Client: The target is the peptidase M12B domain of the zinc metalloproteinase-disintegrin-like atragin, from Naja atra.

Target sequence: KYIEFYVVVDNIMYRHYKRDQPVIKRKVYEMINTMNMIYRRLNFHIALIGLEIWSNINEINVQSDVRATLNLFGEWREKKLLPRKRNDNAQLLTGIDFNGTPVGLAYIGSICNPKTSAAVVQDYSSRTRMVAITMAHEMGHNLGMNHDRGFCTCGFNKCVMSTRRTKPAYQFSSCSVREHQRYLLRDRPQCILNKP

Starting minibinder: QFEEFLKGKYKDDPALRALLRKYMYELEYKSAKKALEKFYKEFKEYLKKAPKELRESPLAKAAKKIAKKVKEILKKDPEAAKEYYLDAVAELYQ

Predicted structure:
């Protein structure tokens, strides 16, 4: 299975890295490599088909309300991005500090949808692997997975869809795999099932 | 349908969160010794100004432990202090 993935880095994150585009690109490429390591076990290949840096101003009103930011990003993907660049899924990486405890948010069971095949992720750690695991987690929501319940385990390790990841999590639980498979059968998202 | 993703222990002290995040980014561009010495100095200033409720919060207690351990490690191995700082701060978001 194949996911054409688009990443947007907002102006806040851009400025946090002193407008150093090579550093940001390297970090994003490392994040994609980590996501591919995680998703290879589900027979997905994530292709980074675009990386956009909002180097002047943000194209949406990125704000500390994570739900509002996700809504605006989804609208932007549908109305501004898709007309000029085909993709299956897009994520916003932001330097904003979201209110409350979330470091990301995504729609559930929404891959291939023009507005809702989207997620937002805070750059909350300079450890690229931690942010990448969050990106994989949010993509898991887009692919129909819910948070793991207590009986969903990954042996000694934490699972990608766990709500608490005190250690790096590189595996999906059998619960996540099962939910994803049910989603594919039910919704049949054509953009990832039919090869370009 | 959205599922929220619980990260970090507290968000009721934005000044302390901003301080911890500042040095997460500074470590990309400055030597570990220089960045973490500045972190320690700014954290002490934060403690002098913060209300008692914030100084005694679980987040502030965690940050005090981070600062103390960073100072100890920094004397011996600045790169190990950097690695400790980055891991410890990321854990606060979990």
């Amino acid at each position: 299975k194949y996911i054409e993935f688009y990443v947007v880095v907002d102006n806040i994150m851009y400025r946090h890295y002193k407008r150093d585009q090579p550093v940001i690109k390297r970090k994003v490429y490392e994040m994609i490599n980590t996501m591919n390591m995680i998703y290879r076990r589900l027979n997905f290949h994530i292709a980074l088909i675009g990386l956009e840096i909002w180097s002047n101003i943000n194209e949406i009103n990125v704000q500390s309300d994570v739900r509002a930011t996700l809504n605006l990003f989804g609208e932007w993907r549908e109305k501004k991005l898709l007309p000029r660049k085909r993709n299956d899924n897009a994520q916003l990486l932001t330097g904003i500090d979201f209110n409350g405890t979330p470091v990301g948010l995504a729609y559930i069971g929404s891959i291939c949808n023009p507005k809702t095949s989207a997620a937002v992720v805070q750059d909350y750690s300079s450890r690229t692997r931690m942010v990448a695991i969050t990106m994989a987690h949010e993509m898991g929501h887009n692919l129909g997975m819910n948070h793991d319940r207590g009986f969903c385990t990954c042996g000694f390790n934490k699972c990608v869809m766990s709500t608490r990841r005190t250690k790096p999590a590189y595996q999906f639980s059998s619960c996540s795999v099962r939910e994803h498979q049910r989603y594919l059968l039910r919704d049949r998202p054509q953009c990832i099932l039919n090869k370009p | 349908q959205f599922e929220e993703f619980l990260k970090g222990k507290y968000k009721d002290d934005p000044a302390l969160r901003a301080l911890l995040r500042k040095y997460m980014y500074e470590l990309e561009y400055k030597s570990a010794k220089k960045a973490l010495e500045k972190f320690y100095k700014e954290f002490k200033e934060y403690l002098k100004k913060a209300p008692k409720e914030l100084r005694e919060s679980p987040l502030a207690k965690a940050a005090k432990k981070i600062a103390k351990k960073v100072k100890e490690i920094l004397k011996k191995d600045p790169e190990a202090a950097k690695e400790y700082y980055l891991d410890a701060v990321a854990e606060l978001y979990q």

Consultant: All structures and outcomes here are computed predictions, and none has been checked by experiment.

Client: If K11I+Y25L+D87Q were made in the binder, would binding suffer?

Consultant: Yes, binding is predicted to suffer. On binder helix 2, Y25 lies against target H16 and Y17 and hydrogen-bonds to H16 and the D123 backbone. On helix 6, D87 forms a salt bridge with target R127, while loop residue K11 has no steady partner. Leucine cannot make those hydrogen bonds and glutamine lacks the charge, so either loss could matter, but the variant cannot be placed reliably on the target.

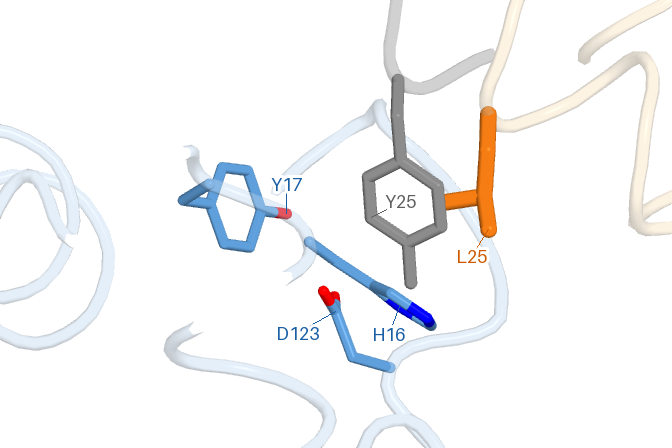
Binder Y25L, with the old side chain gray, the new one orange, and target H16, Y17 and D123 blue. In every panel, a dashed line is a polar contact in that particular model; the text counts only contacts that most of the models share.

Client: How would you describe the impact of Y40E+I73L+A90E?

Consultant: Strongly positive, most likely, and this becomes the running best. On helix 6, A90 only grazes target S125. E90 rests against target Y124 and S125, hydrogen-bonds to S125 and forms a salt bridge with R127. The binder also shifts, and its Y93 gains a hydrogen bond to target Q122. Binder positions 40 and 73 make no steady contact before or after. A glutamate reaching the arginine is the plausible explanation, though no variant isolates it.

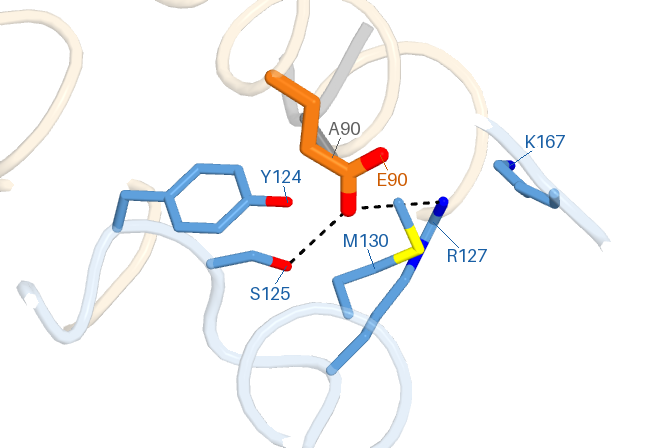
Binder A90E with target Y124, S125, R127 and M130.

Client: What is the expected outcome of Y25E+Y29I+L86E relative to the running best?

Consultant: Likely much impaired. It removes both helix 2 tyrosines: Y25, which by now also bonds to the target's D123 side chain, and Y29, which touches target Y17 and K18 and bonds to the Y17 backbone. L86, on helix 6, leans on target R127 before its replacement. Losing two rings may be the problem, but the new arrangement is too uncertain to read.

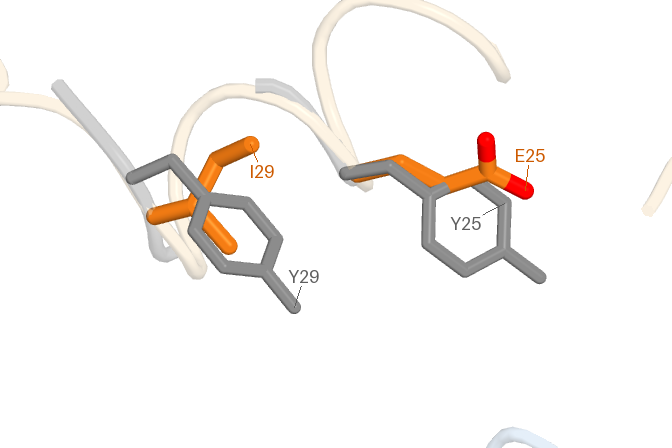
Binder Y25E+Y29I, with the old binder overlaid on the new pose and no target residue near enough to draw.

Client: Would Y25S alone be worth keeping?

Consultant: No, predicted binding declines sharply. Serine still hydrogen-bonds to target H16, but loses the packing on H16 and Y17 and both bonds to D123. The pose shifts, binder R21 leaves target G95 and D97, and binder M24 leaves target Y124. A hydroxyl seems insufficient without the ring's reach and surface.

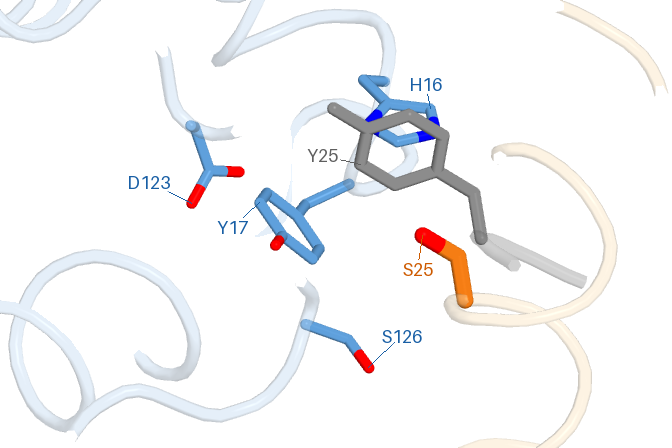
Binder Y25S with target H16, Y17, D123 and S126.

Client: If Y25H were made, would binding suffer?

Consultant: Yes, it is expected to suffer badly, and no dependable pose emerges. Histidine is aromatic and can hydrogen-bond, but it is shorter and more polar than tyrosine. I infer that it cannot cover target H16 and Y17 while also reaching D123.

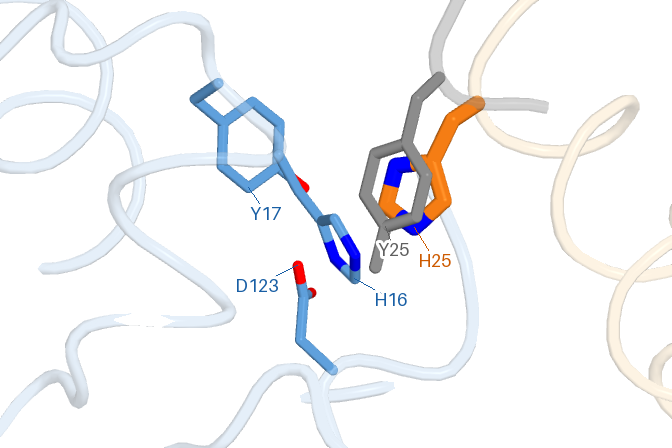
Binder Y25H with target H16, Y17 and D123.

Client: How would you describe the impact of L6R?

Consultant: Negligible, most likely, so it is not carried forward. L6, on helix 1, has no lasting target contact. R6 bonds through its backbone to target T101, touches T163 and bonds to that residue's backbone. However, it brings positive charge near target R165, and binder Y93 loses its bond to target Q122. The gains and costs may cancel.

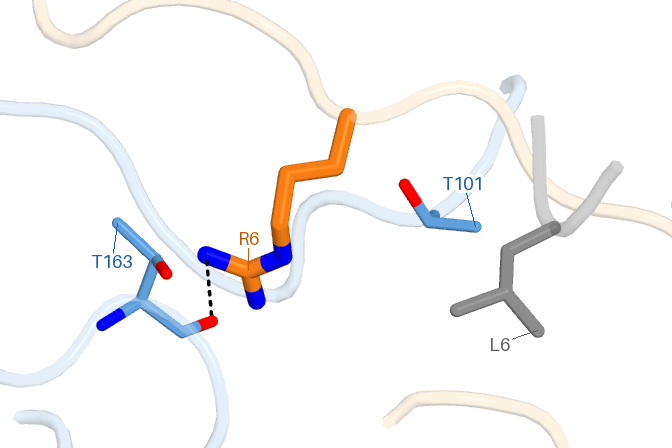
Binder L6R with target T101 and T163, the old binder overlaid on the new pose.

Client: What should I expect from M24T relative to the running best?

Consultant: Likely a large impairment. M24, on helix 2, sits against target Y124 and S125, whereas threonine merely brushes S126. The bonds from binder Y25 to the target's D123 side chain and from binder Y93 to target Q122 also disappear. A short, branched residue probably cannot fill the space that flexible methionine occupies.

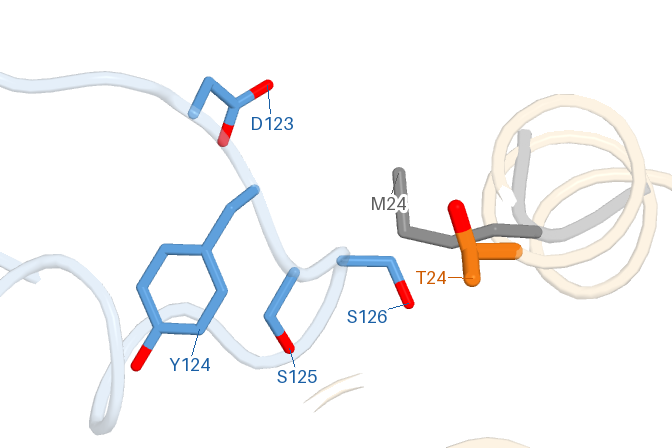
Binder M24T with target D123, Y124, S125 and S126.

Client: If Y25N+L86Q+Q94S were adopted, would it be worth keeping?

Consultant: No, modelled binding falls steeply. The replacements remove the Y25 ring, the leucine against target R127, and the terminal glutamine that bonds to the target's R165 backbone. The new contacts cannot be assigned with confidence. Judging from the single replacements, losing Y25 could be enough, though the others may contribute.

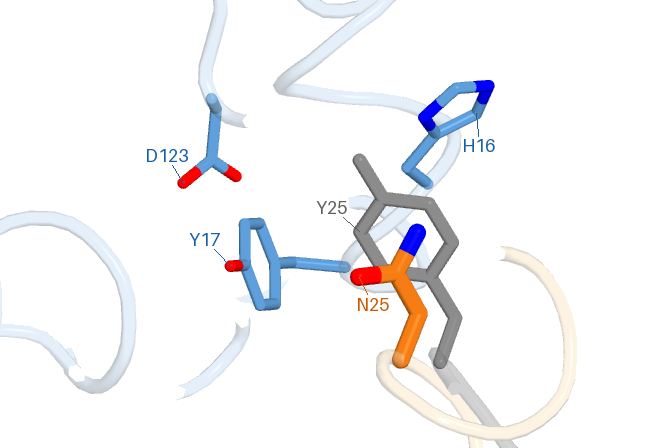
Binder Y25N with target H16, Y17 and D123.

Client: Would binding suffer with Y29F+K34E+A60G+Q94M?

Consultant: No, it is actually predicted to improve, and all four enter the running best. F29 keeps the ring against target Y17 and K18 while giving up the bond to the Y17 backbone. M94 trades a hydrogen bond for packing against target R165 and T166. Binder positions 34 and 60, on helices 3 and 5, have no steady contact either way. The hydroxyl at 29 looks dispensable, but no single replacement can take the credit.

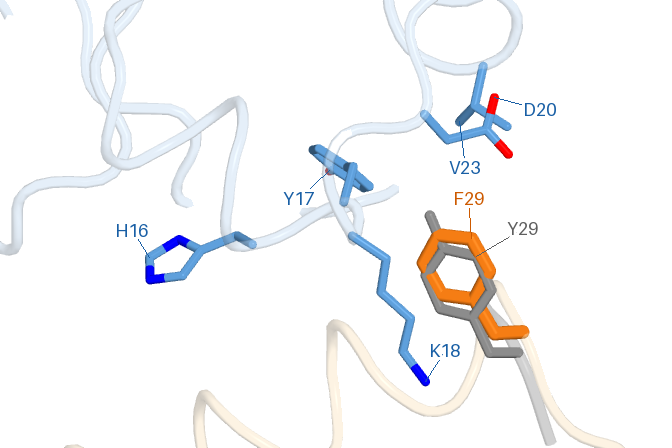
Binder Y29F with target H16, Y17, K18 and D20.

Client: How would you describe the impact of F29E?

Consultant: Strongly negative, most likely. Glutamate still touches target K18 but loses Y17. Binder Y25 and Y93 also lose their bonds to the side chains of target D123 and Q122. This suggests that the ring against Y17 helps seat the wider interface.

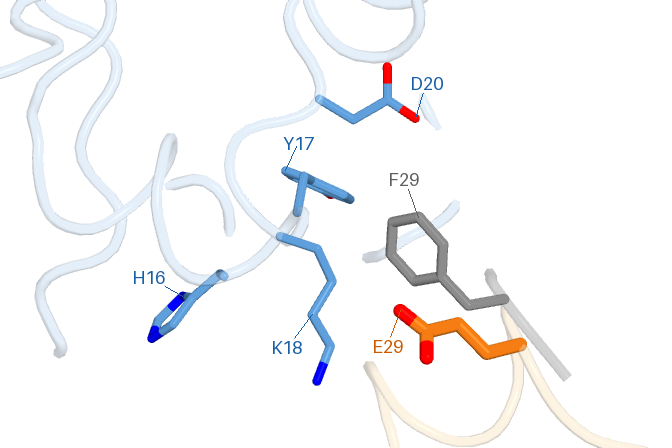
Binder F29E with target H16, Y17, K18 and D20.

Client: And the expected outcome of F29D relative to the running best?

Consultant: Likely severely impaired. Aspartate forms a salt bridge with target K18, but the packing against Y17 and K18 is gone. Both acidic replacements point the same way: complementing the lysine's charge apparently cannot make up for losing a broad aromatic surface.

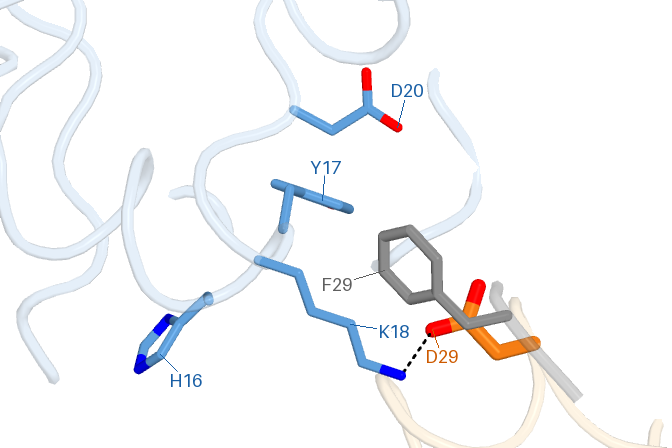
Binder F29D with target H16, Y17, K18 and D20.

Client: Would Y25Q+E26W+L86Q+D87Y be worth keeping?

Consultant: No, computed binding declines greatly. Besides Y25 and the leucine against target R127, it removes two salt bridges: binder E26, on helix 2, to target K18, and binder D87 to target R127. Both contact helices are altered at once and no trustworthy pose results, so the blame cannot be divided.

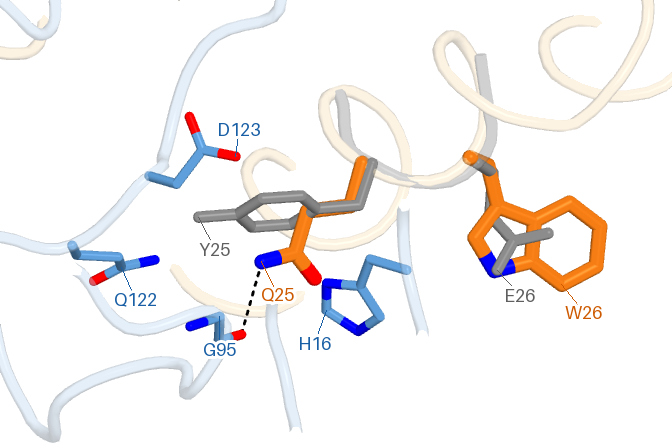
Binder Y25Q+E26W with target H16, G95, Q122 and D123, the old binder overlaid on the new pose.

Client: If K38E were made, would binding suffer?

Consultant: No, predicted binding improves, and this becomes the running best. Neither residue at this helix 3 position makes steady contact with the target. Binder K30 does cease to sit near target K18, which may ease repulsion between the lysines. The charge reversal could act indirectly, but direct contacts do not explain the gain.

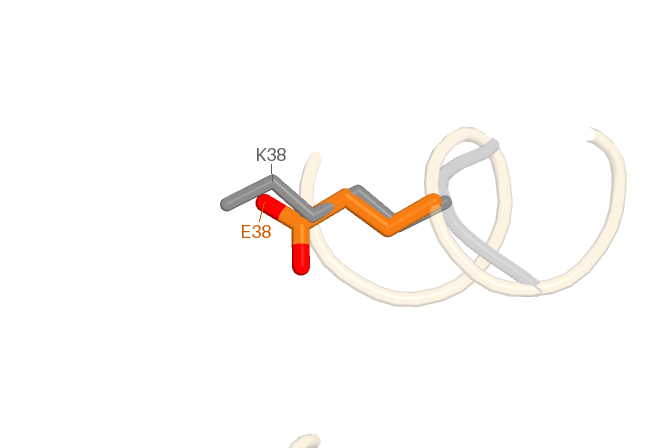
Binder K38E, with no target residue near enough to draw.

Client: How would you describe the impact of V89F?

Consultant: Very negative, most likely. On helix 6, valine and phenylalanine alike only skim target Y124. Meanwhile binder E90 loses contact with target M130, and binder Y25 and Y93 lose their bonds to the side chains of target D123 and Q122. The extra bulk may disturb how the helices sit without adding useful packing.

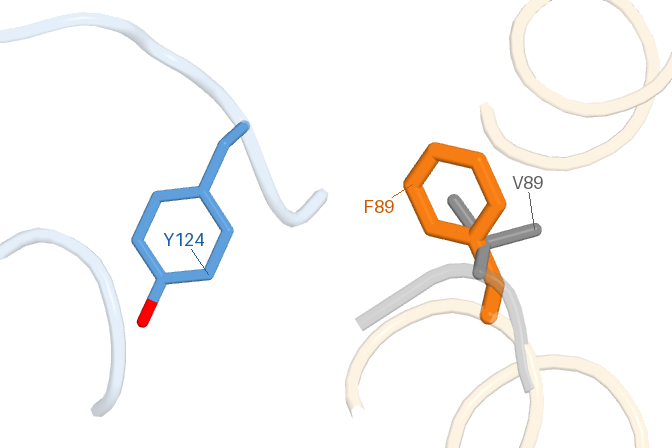
Binder V89F with target Y124.

Client: Which design is best overall?

Consultant: The one carrying Y29F+K34E+K38E+Y40E+A60G+I73L+A90E+Q94M. It is predicted to bind far better than the start, with a confidently modelled interface.

Its sequence is: QFEEFLKGKYKDDPALRALLRKYMYELEFKSAKEALEEFEKEFKEYLKKAPKELRESPLGKAAKKIAKKVKELLKKDPEAAKEYYLDAVEELYM

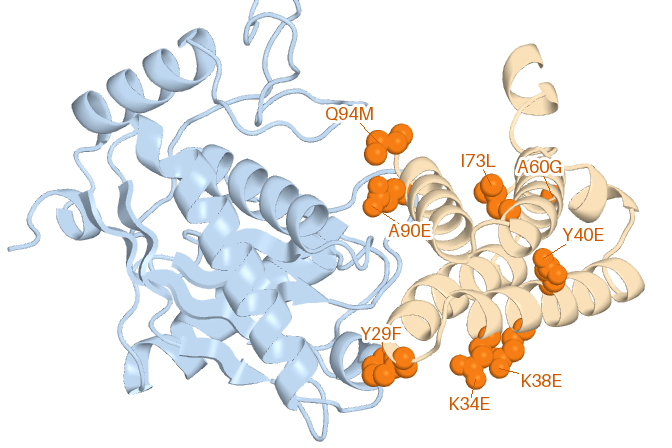
The final complex, with the target pale blue, the binder pale orange and side chains that differ from the start as orange spheres.

Client: What does this target want from a binder?

Consultant: The predictions favor two contact helices. On helix 2, they favor methionine at 24 against target Y124 and S125, tyrosine at 25 spanning target H16, Y17 and D123, and an aromatic ring at 29 against target Y17 and K18. Around these, binder R17, E26 and E28 pair with target D97, K18 and K27, respectively.

On helix 6, they favor acidic residues at 83, 87 and 90 and leucine at 86 around target R127, with binder Y93 bonding to target D97 and Q122, although none of these is varied alone. Outside the interface, glutamate is preferred to lysine at binder position 38.

They argue against replacing the binder's Y25, shortening M24 to threonine, trading the ring at 29 for an acid, or enlarging V89 to phenylalanine.